A tyrosine flanked by two glutamates marks this site on a PqqD family protein from Holdemanella, where a helix gives way to a loop. The binder is a nanobody, numbered sequentially along its chain.

Target: MKLKDNFITHMSNGEQILVDVSGEFSGLIRNNESAARIVDCLKTETSVSKIVEQLSLEYEASNEELESAVKTVIDKLRSVGAIDE

Starting nanobody: QVQLQESGGGLVQAGGSLRLSCAASGTISSIENMGWYRQAPGKEREFVATIFSSGRIKYADSVKGRFTISRDNAKNTVYLQMNSLKPEDTAVYYCAVRERTGSSPLSGKQYWGQGTQVTVSS

This is the structural model for those sequences.
């Protein structure tokens, strides 16, 4: 799975702003630091398990907490059509 | 408002050493971790090392055994000792500090330095 190319990210004051430059999704997505890190992992072809492995180096959190956070971010991105399966 | 001041970058021959420093100043309520990331031209930013407030340390596999992270809590300063440098270590190195803003390690605000260039010649 991967973030679609027409969804671009921009960092502003420690938040990530995600916008659809195609205009099909007209909203803004604001991500905190950990959600932004998950989105950044999705800029290349990846999986839930690979993202969790990377995050386990950067955060002092359980695998269950990491997996839950990763799935939550991916589900939100799917709901706005941002994921290329 | 947190300010990060990096130093110690430069040009070095392969096999050489450099030591990076990063001092955090300004108003910050609680530090979750301090660490280093790097970005080579045309590549995504990658994790290098972090030291958590617990004292636990993590390294990327590519630098383990060659790089050592340490911290001076009294000065809110993090160091990266880089030994046995290779041309593939060439990148802009960014200091990163994560502020704790809630009870979860996944909540928080990350601050970045401006970056310091490290260039390793063959």
């Amino acid at each position: 799975m991967k973030l679609k190319d027409n969804f671009i990210t921009h960092m502003s004051n420690g938040e990530q702003i995600l916008v659809d430059v195609s205009g099909e999704f007209s909203g803004l997505i604001r991500n905190n630091e950990s959600a932004a890190r998950i989105v950044d992992c999705l800029k290349t072809e990846t999986s839930v398990s690979k993202i969790v492995e990377q995050l386990s180096l950067e955060y002092e959190a359980s695998n269950e907490e990491l997996e839950s956070a990763v799935k939550t971010v991916i589900d939100k991105l799917r709901s706005v059509g941002a994921i290329d399966e | 408002q947190v300010q990060l001041q990096e130093s110690g970058g430069g040009l070095v021959q392969a096999g050489g050493s450099l030591r990076l420093s990063c001092a955090a100043s300004g108003t910050i309520s609680s530090i979750e971790n301090m660490g280093w990331y790097r970005q080579a031209p045309g590549k995504e930013r990658e994790f290098v090392a972090t030291i958590f407030s617990s004292g636990r340390i993590k390294y990327a596999d590519s630098v383990k055994g060659r790089f050592t992270i340490s911290r001076d809590n009294a000065k809110n300063t993090v160091y990266l000792q880089m030994n046995s440098l290779k041309p593939e270590d060439t990148a802009v190195y960014y200091c990163a500090v994560r502020e704790r803003t809630g009870s979860s390690p996944l909540s928080g605000k990350q601050y970045w330095g401006q970056g310091t260039q490290v260039t390793v010649s063959s």

All structures and binding effects here come from computer prediction, not laboratory measurement. At the start, the nanobody's framework meets target Leu57 and Glu58, CDR2 covers Leu57 through Glu60, and CDR3 reaches Glu33, Ser34, Tyr59 and Glu65. Each mutant is made from the working design, the best so far, and compared with it.

## Mutant 1

Can Arg98→Met, in CDR3, out-bind the working design?

Prediction: No, it falls far short. The arginine forms a salt bridge with target Glu33, hydrogen-bonds to the Glu58 backbone and rests against Tyr59. Methionine can supply neither polar interaction, which may explain why no reliable complex emerges.

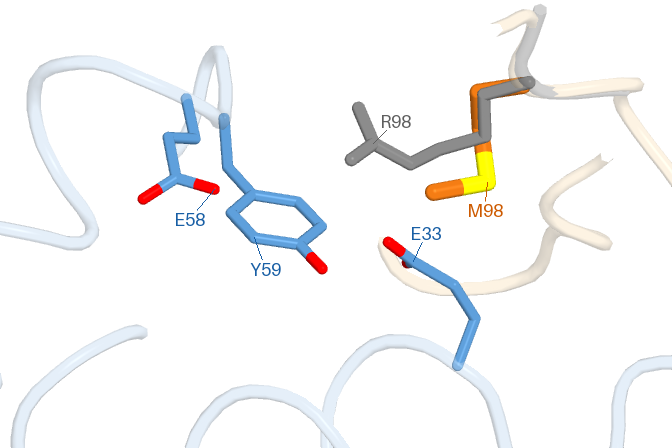
Arg98→Met overlaid on the earlier pose near target Glu33, Glu58 and Tyr59, with the old side chain gray, the new orange and target residues blue. Each close-up shows one of several predicted models, with close polar atoms joined by dashes; the text counts only contacts that most of the models share.

## Mutant 2

How does Lys109→Gly, in CDR3, rate as a modification?

Prediction: Very harmful, most likely. The lysine has no lasting target contact, yet the mutant finds no convincing binding position. Contacts do not explain this; glycine may loosen the loop.

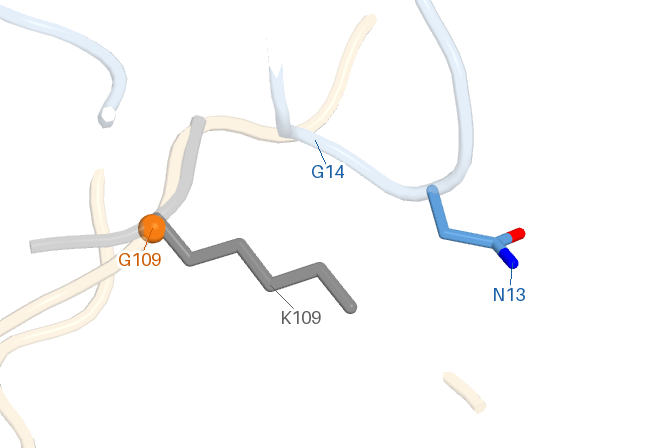
Lys109→Gly overlaid on the earlier pose, with target Asn13 and Gly14.

## Mutant 3

After Pro105→Ser, in CDR3, how well does the nanobody bind?

Prediction: Probably better than before. Proline lies against target Glu60 and Ala61. Serine gives up Ala61 but still touches Glu60 and hydrogen-bonds to its backbone, a plausible source of the gain. Ser105 joins the working design.

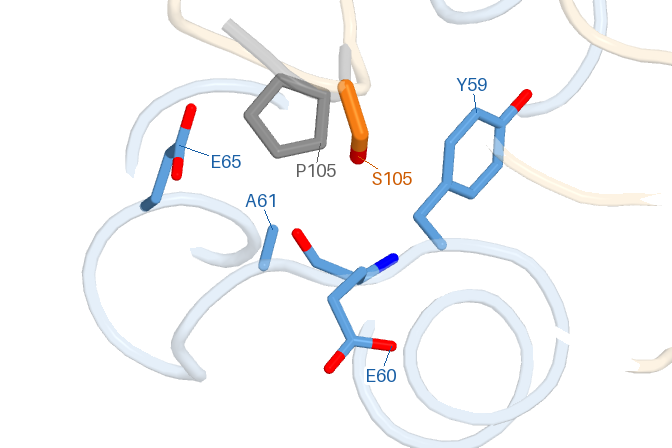
Pro105→Ser beside target Tyr59, Glu60, Ala61 and Glu65.

## Mutant 4

Do Phe52→His and Arg56→Glu in CDR2, with Gly108→Lys in CDR3, push affinity up or down?

Prediction: Sharply down. Beforehand, Phe52 covers target Glu58, Tyr59 and Glu60, Arg56 pairs with Glu60, and Gly108 grazes Glu33. The mutant has no dependable pose. Poorer packing, charge repulsion or crowding could each contribute.

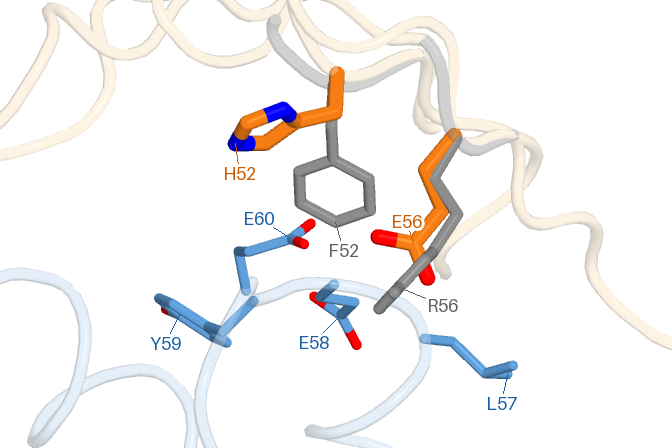
Phe52→His and Arg56→Glu overlaid on the earlier pose, near target Leu57 through Glu60.

## Mutant 5

How do Glu32→His in CDR1, Thr50→Met in CDR2 and Ser104→Arg in CDR3 alter recognition of the target?

Prediction: Recognition worsens. Binder position 32 still only brushes target Glu60, and Met50 adds a faint touch on Glu58 to that on Leu57. Arg104 loses serine's hydrogen bond to Glu65 without finding a partner, while binder Leu106 stops packing against Ser34. These losses may matter, but no mutation is isolated.

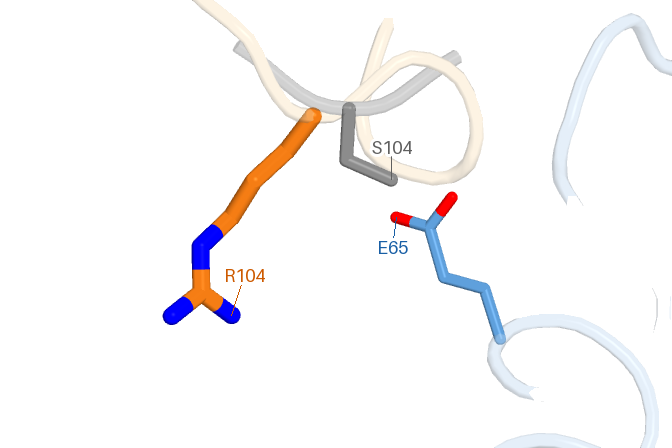
Ser104→Arg with target Glu65.

## Mutant 6

Does Ser107→Asp, in CDR3, bind better or worse than the working design?

Prediction: Better; binding improves. Both residues only skim target Asn32, so contacts offer no explanation. Aspartate might favor a useful loop shape. Asp107 is carried forward.

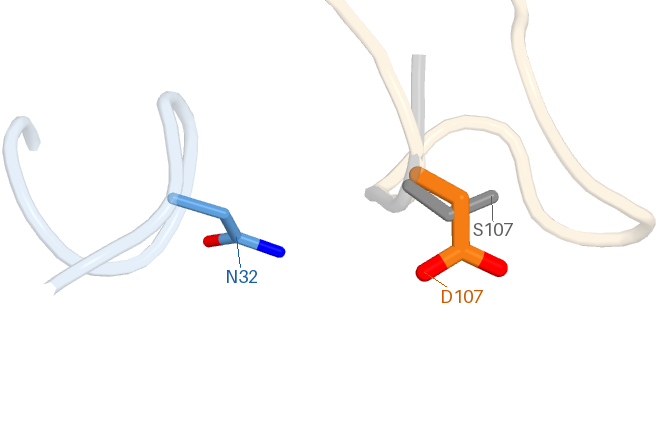
Ser107→Asp beside target Asn32.

## Mutant 7

Can Gly108→Arg, in CDR3, out-bind the working design?

Prediction: No, it falls well short. Where glycine grazes target Glu33, arginine reaches Tyr59 and the Glu60 backbone. CDR1 gains backbone partners too, but binder Ser54 and Ser104 lose their hydrogen bonds to Glu60 and Glu65. The added bulk seems to disturb the existing fit.

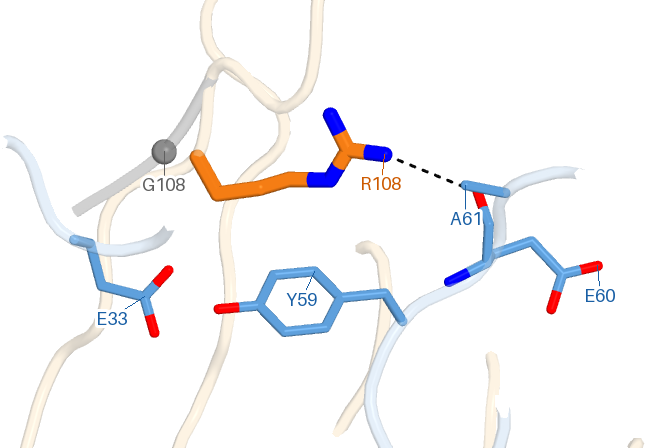
Gly108→Arg among target Glu33, Tyr59, Glu60 and Ala61.

## Mutant 8

How do Ser30→Asn and Asn33→Gly in CDR1, with Ser105→Pro in CDR3, rate as modifications?

Prediction: Harmful, most likely. Binder position 30 remains without a steady contact, and position 33 loses its light touch on target Glu58. Proline trades serine's Glu60 backbone bond for packing against Ala61 and Glu65. Binder Glu32 picks up that backbone, but Arg98 and Ser104 each lose a hydrogen bond. The result fits the earlier preference for Ser105, though the CDR1 mutations may contribute.

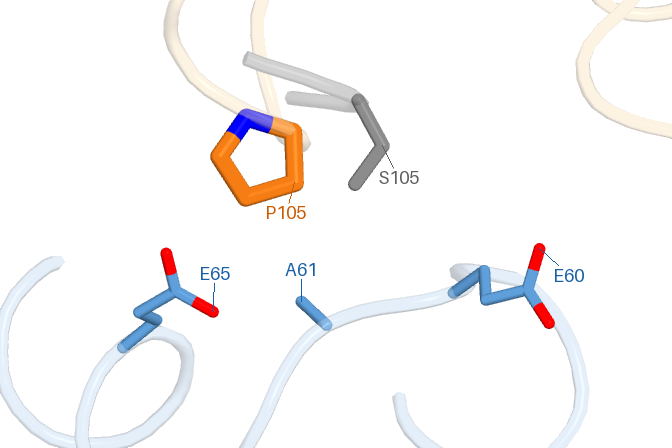
Ser105→Pro beside target Glu60, Ala61 and Glu65.

## Mutant 9

After Glu32→Gly, in CDR1, how well does the nanobody bind?

Prediction: Probably far less well. Glycine removes a negative charge close to target Glu60, and binder Asn33 and Ser53 gain hydrogen bonds. However, framework Tyr37 and Phe47 both lose hold of Glu58, which apparently outweighs any relief from repulsion.

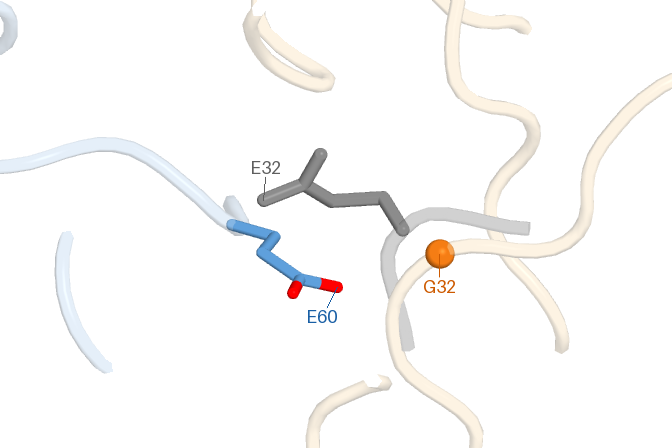
Glu32→Gly near target Glu60, with the old binder overlaid on the new pose.

## Mutant 10

Does Phe52→Tyr, in CDR2, push affinity up or down?

Prediction: Down, by a wide margin. Phenylalanine spans target Glu58, Tyr59 and Glu60, whereas tyrosine keeps only Glu60. Binder Lys58 gains a bond to the target Ser56 backbone, but Ser54 loses its bond to Glu60. The extra hydroxyl appears to unseat the ring.

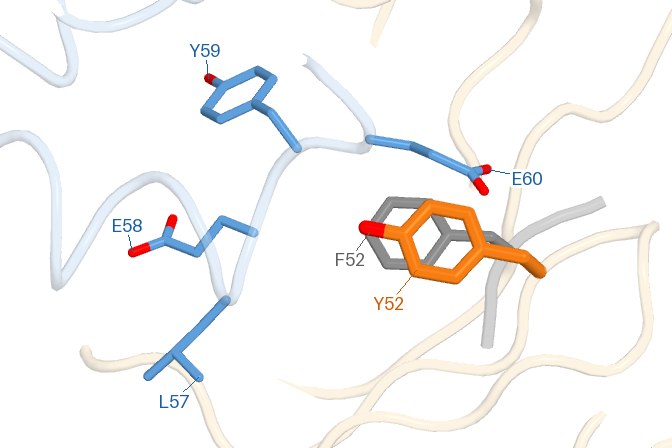
Phe52→Tyr against target Leu57 through Glu60.

## Mutant 11

How does Arg98→Trp, in CDR3, alter recognition?

Prediction: Recognition worsens greatly. Tryptophan lies against target Glu33, Ser34 and Tyr59, but arginine's salt bridge and Glu58 backbone bond are gone, even though binder Asn33 now bonds to that backbone. As with methionine, packing seems a poor substitute for a charged hydrogen-bond donor.

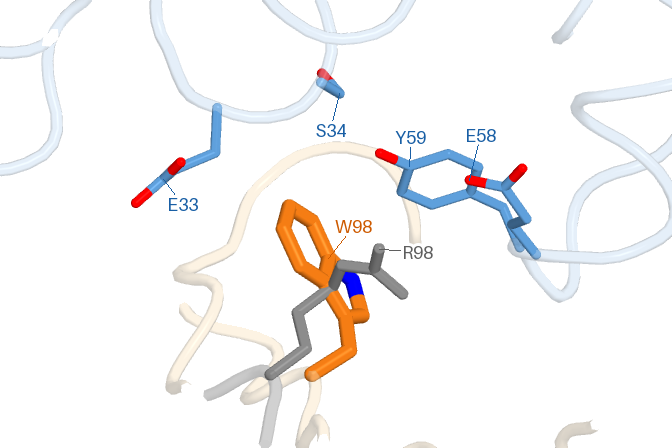
Arg98→Trp among target Glu33, Ser34, Glu58 and Tyr59.

## Mutant 12

Does Phe52→Gly, in CDR2, bind better or worse than the working design?

Prediction: Much worse; binding drops. The ring's contact with three target residues shrinks to a brush with Glu60. Binder Glu32, Asn33 and Thr50 find new contacts, while Ser54 and Arg98 lose hydrogen bonds. Together with the tyrosine result, this suggests a close fit to phenylalanine.

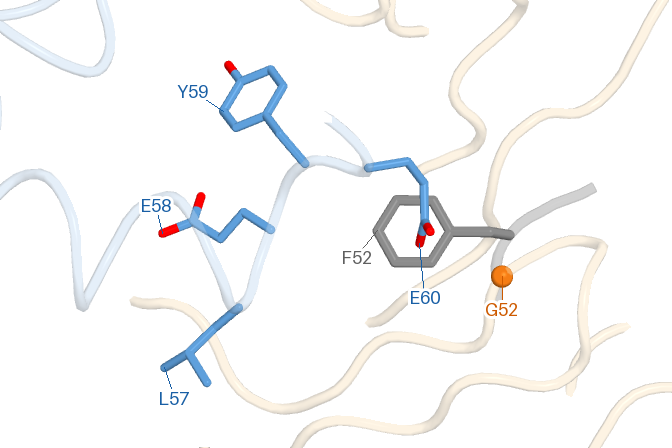
Phe52→Gly beside target Leu57 through Glu60.

## Mutant 13

Can Thr50→Tyr, in CDR2, out-bind the working design?

Prediction: No, it falls far behind. Threonine makes only marginal contact with target Leu57, and tyrosine yields no trustworthy complex. There may be too little room for a large ring.

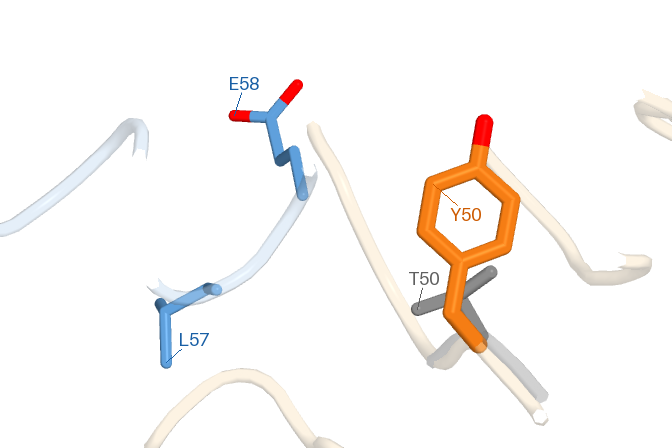
Thr50→Tyr near target Leu57 and Glu58.

## Mutant 14

How do Arg56→Met in CDR2, with Leu106→Ile and Gly108→Asn in CDR3, rate as modifications?

Prediction: Severely harmful, most likely. Leu106 nestles among target Ser34, Tyr59, Glu65 and Leu66, its backbone bonded to Ser34. Isoleucine branches differently, methionine cannot form the Glu60 salt bridge, and asparagine adds bulk near Glu33. With no settled pose, their effects cannot be separated.

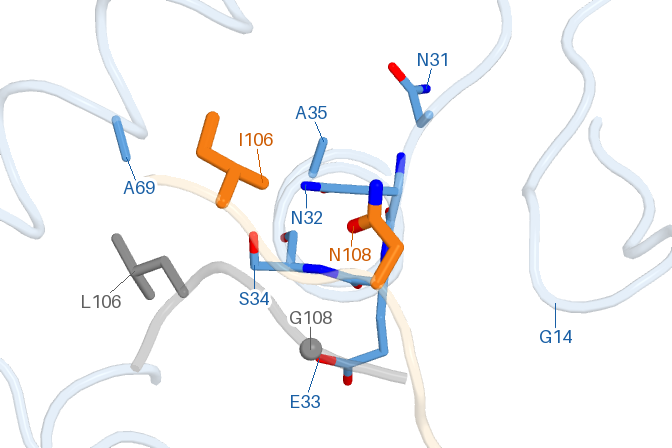
Leu106→Ile and Gly108→Asn overlaid on the earlier pose, near target Asn32, Glu33, Ser34 and Ala69.

## Mutant 15

After Arg56→Lys in CDR2, with Ser105→Leu and Gly108→Ile in CDR3, how well does the nanobody bind?

Prediction: Probably much less well. Lysine preserves the charge facing target Glu60, but leucine lacks serine's hydroxyl for bonding to that residue's backbone, and isoleucine again enlarges position 108. Either could be why no credible complex forms, though lysine cannot be excluded.

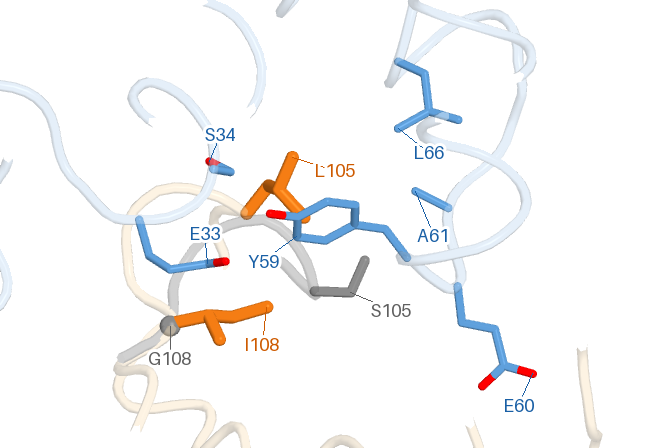
Ser105→Leu and Gly108→Ile overlaid on the earlier pose, near target Glu33, Tyr59 and Glu60.

## Mutant 16

Do Arg56→Ser in CDR2, with Ser103→Pro and Gln110→Ile in CDR3, push affinity up or down?

Prediction: Up. Serine gives up the salt bridge and only grazes target Glu60, so that pairing seems dispensable here. Position 103 has no steady contact before or after, though proline may stiffen the loop. Isoleucine rests against Glu33 as glutamine did. Contacts do not explain the gain, and all three mutations are kept together.

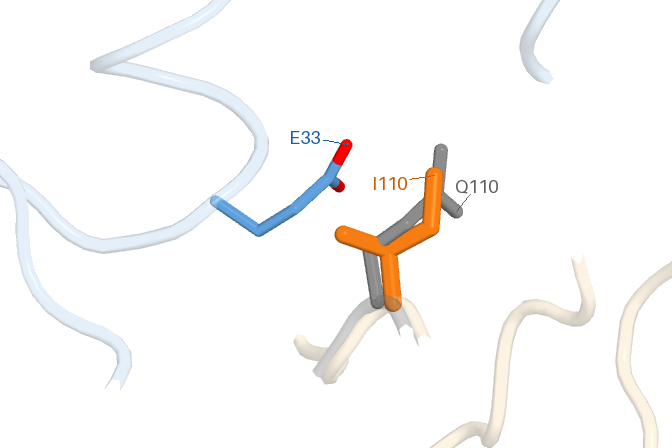
Gln110→Ile beside target Glu33.

This last mutant is the best overall. It carries Arg56→Ser, Ser103→Pro, Pro105→Ser, Ser107→Asp and Gln110→Ile, has a confidently modelled interface, and is predicted to bind far better than the starting nanobody.

Final nanobody: QVQLQESGGGLVQAGGSLRLSCAASGTISSIENMGWYRQAPGKEREFVATIFSSGSIKYADSVKGRFTISRDNAKNTVYLQMNSLKPEDTAVYYCAVRERTGPSSLDGKIYWGQGTQVTVSS

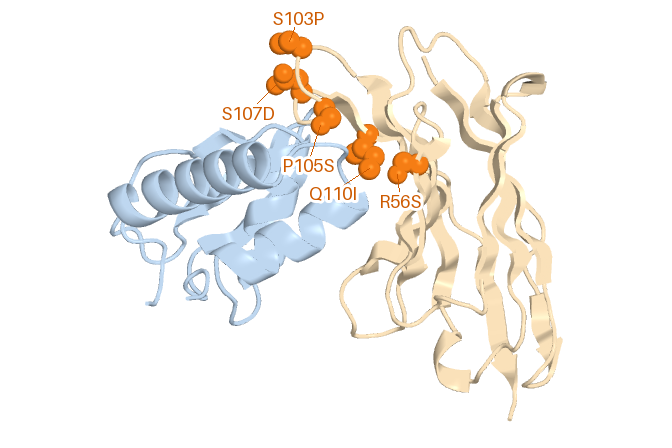
The final complex, with the target pale blue, the binder pale orange and side chains that differ from the start as orange spheres.

For this target, the predictions favor a binder that grips Glu58, Tyr59 and Glu60 from several sides. They support phenylalanine at binder position 52 to span that stretch, and arginine at 98 to link it to target Glu33. The modelled interface also uses framework Tyr37 and Phe47 against Glu58, Leu106 against Ser34 and Tyr59, and small hydroxyl side chains at 54, 104 and 105 to bond with Glu60 and Glu65. Asp107 is favored, as is the combination of Ser56, Pro103 and Ile110.

The predictions argue against bulk at binder position 108, a large ring at 50, hydrophobic replacements at 98, and glycine at 32, 52 or 109. Although the site is acidic, adding positive charge or removing negative charge does not by itself promise tighter predicted binding, and new contacts are a poor trade when they displace established ones.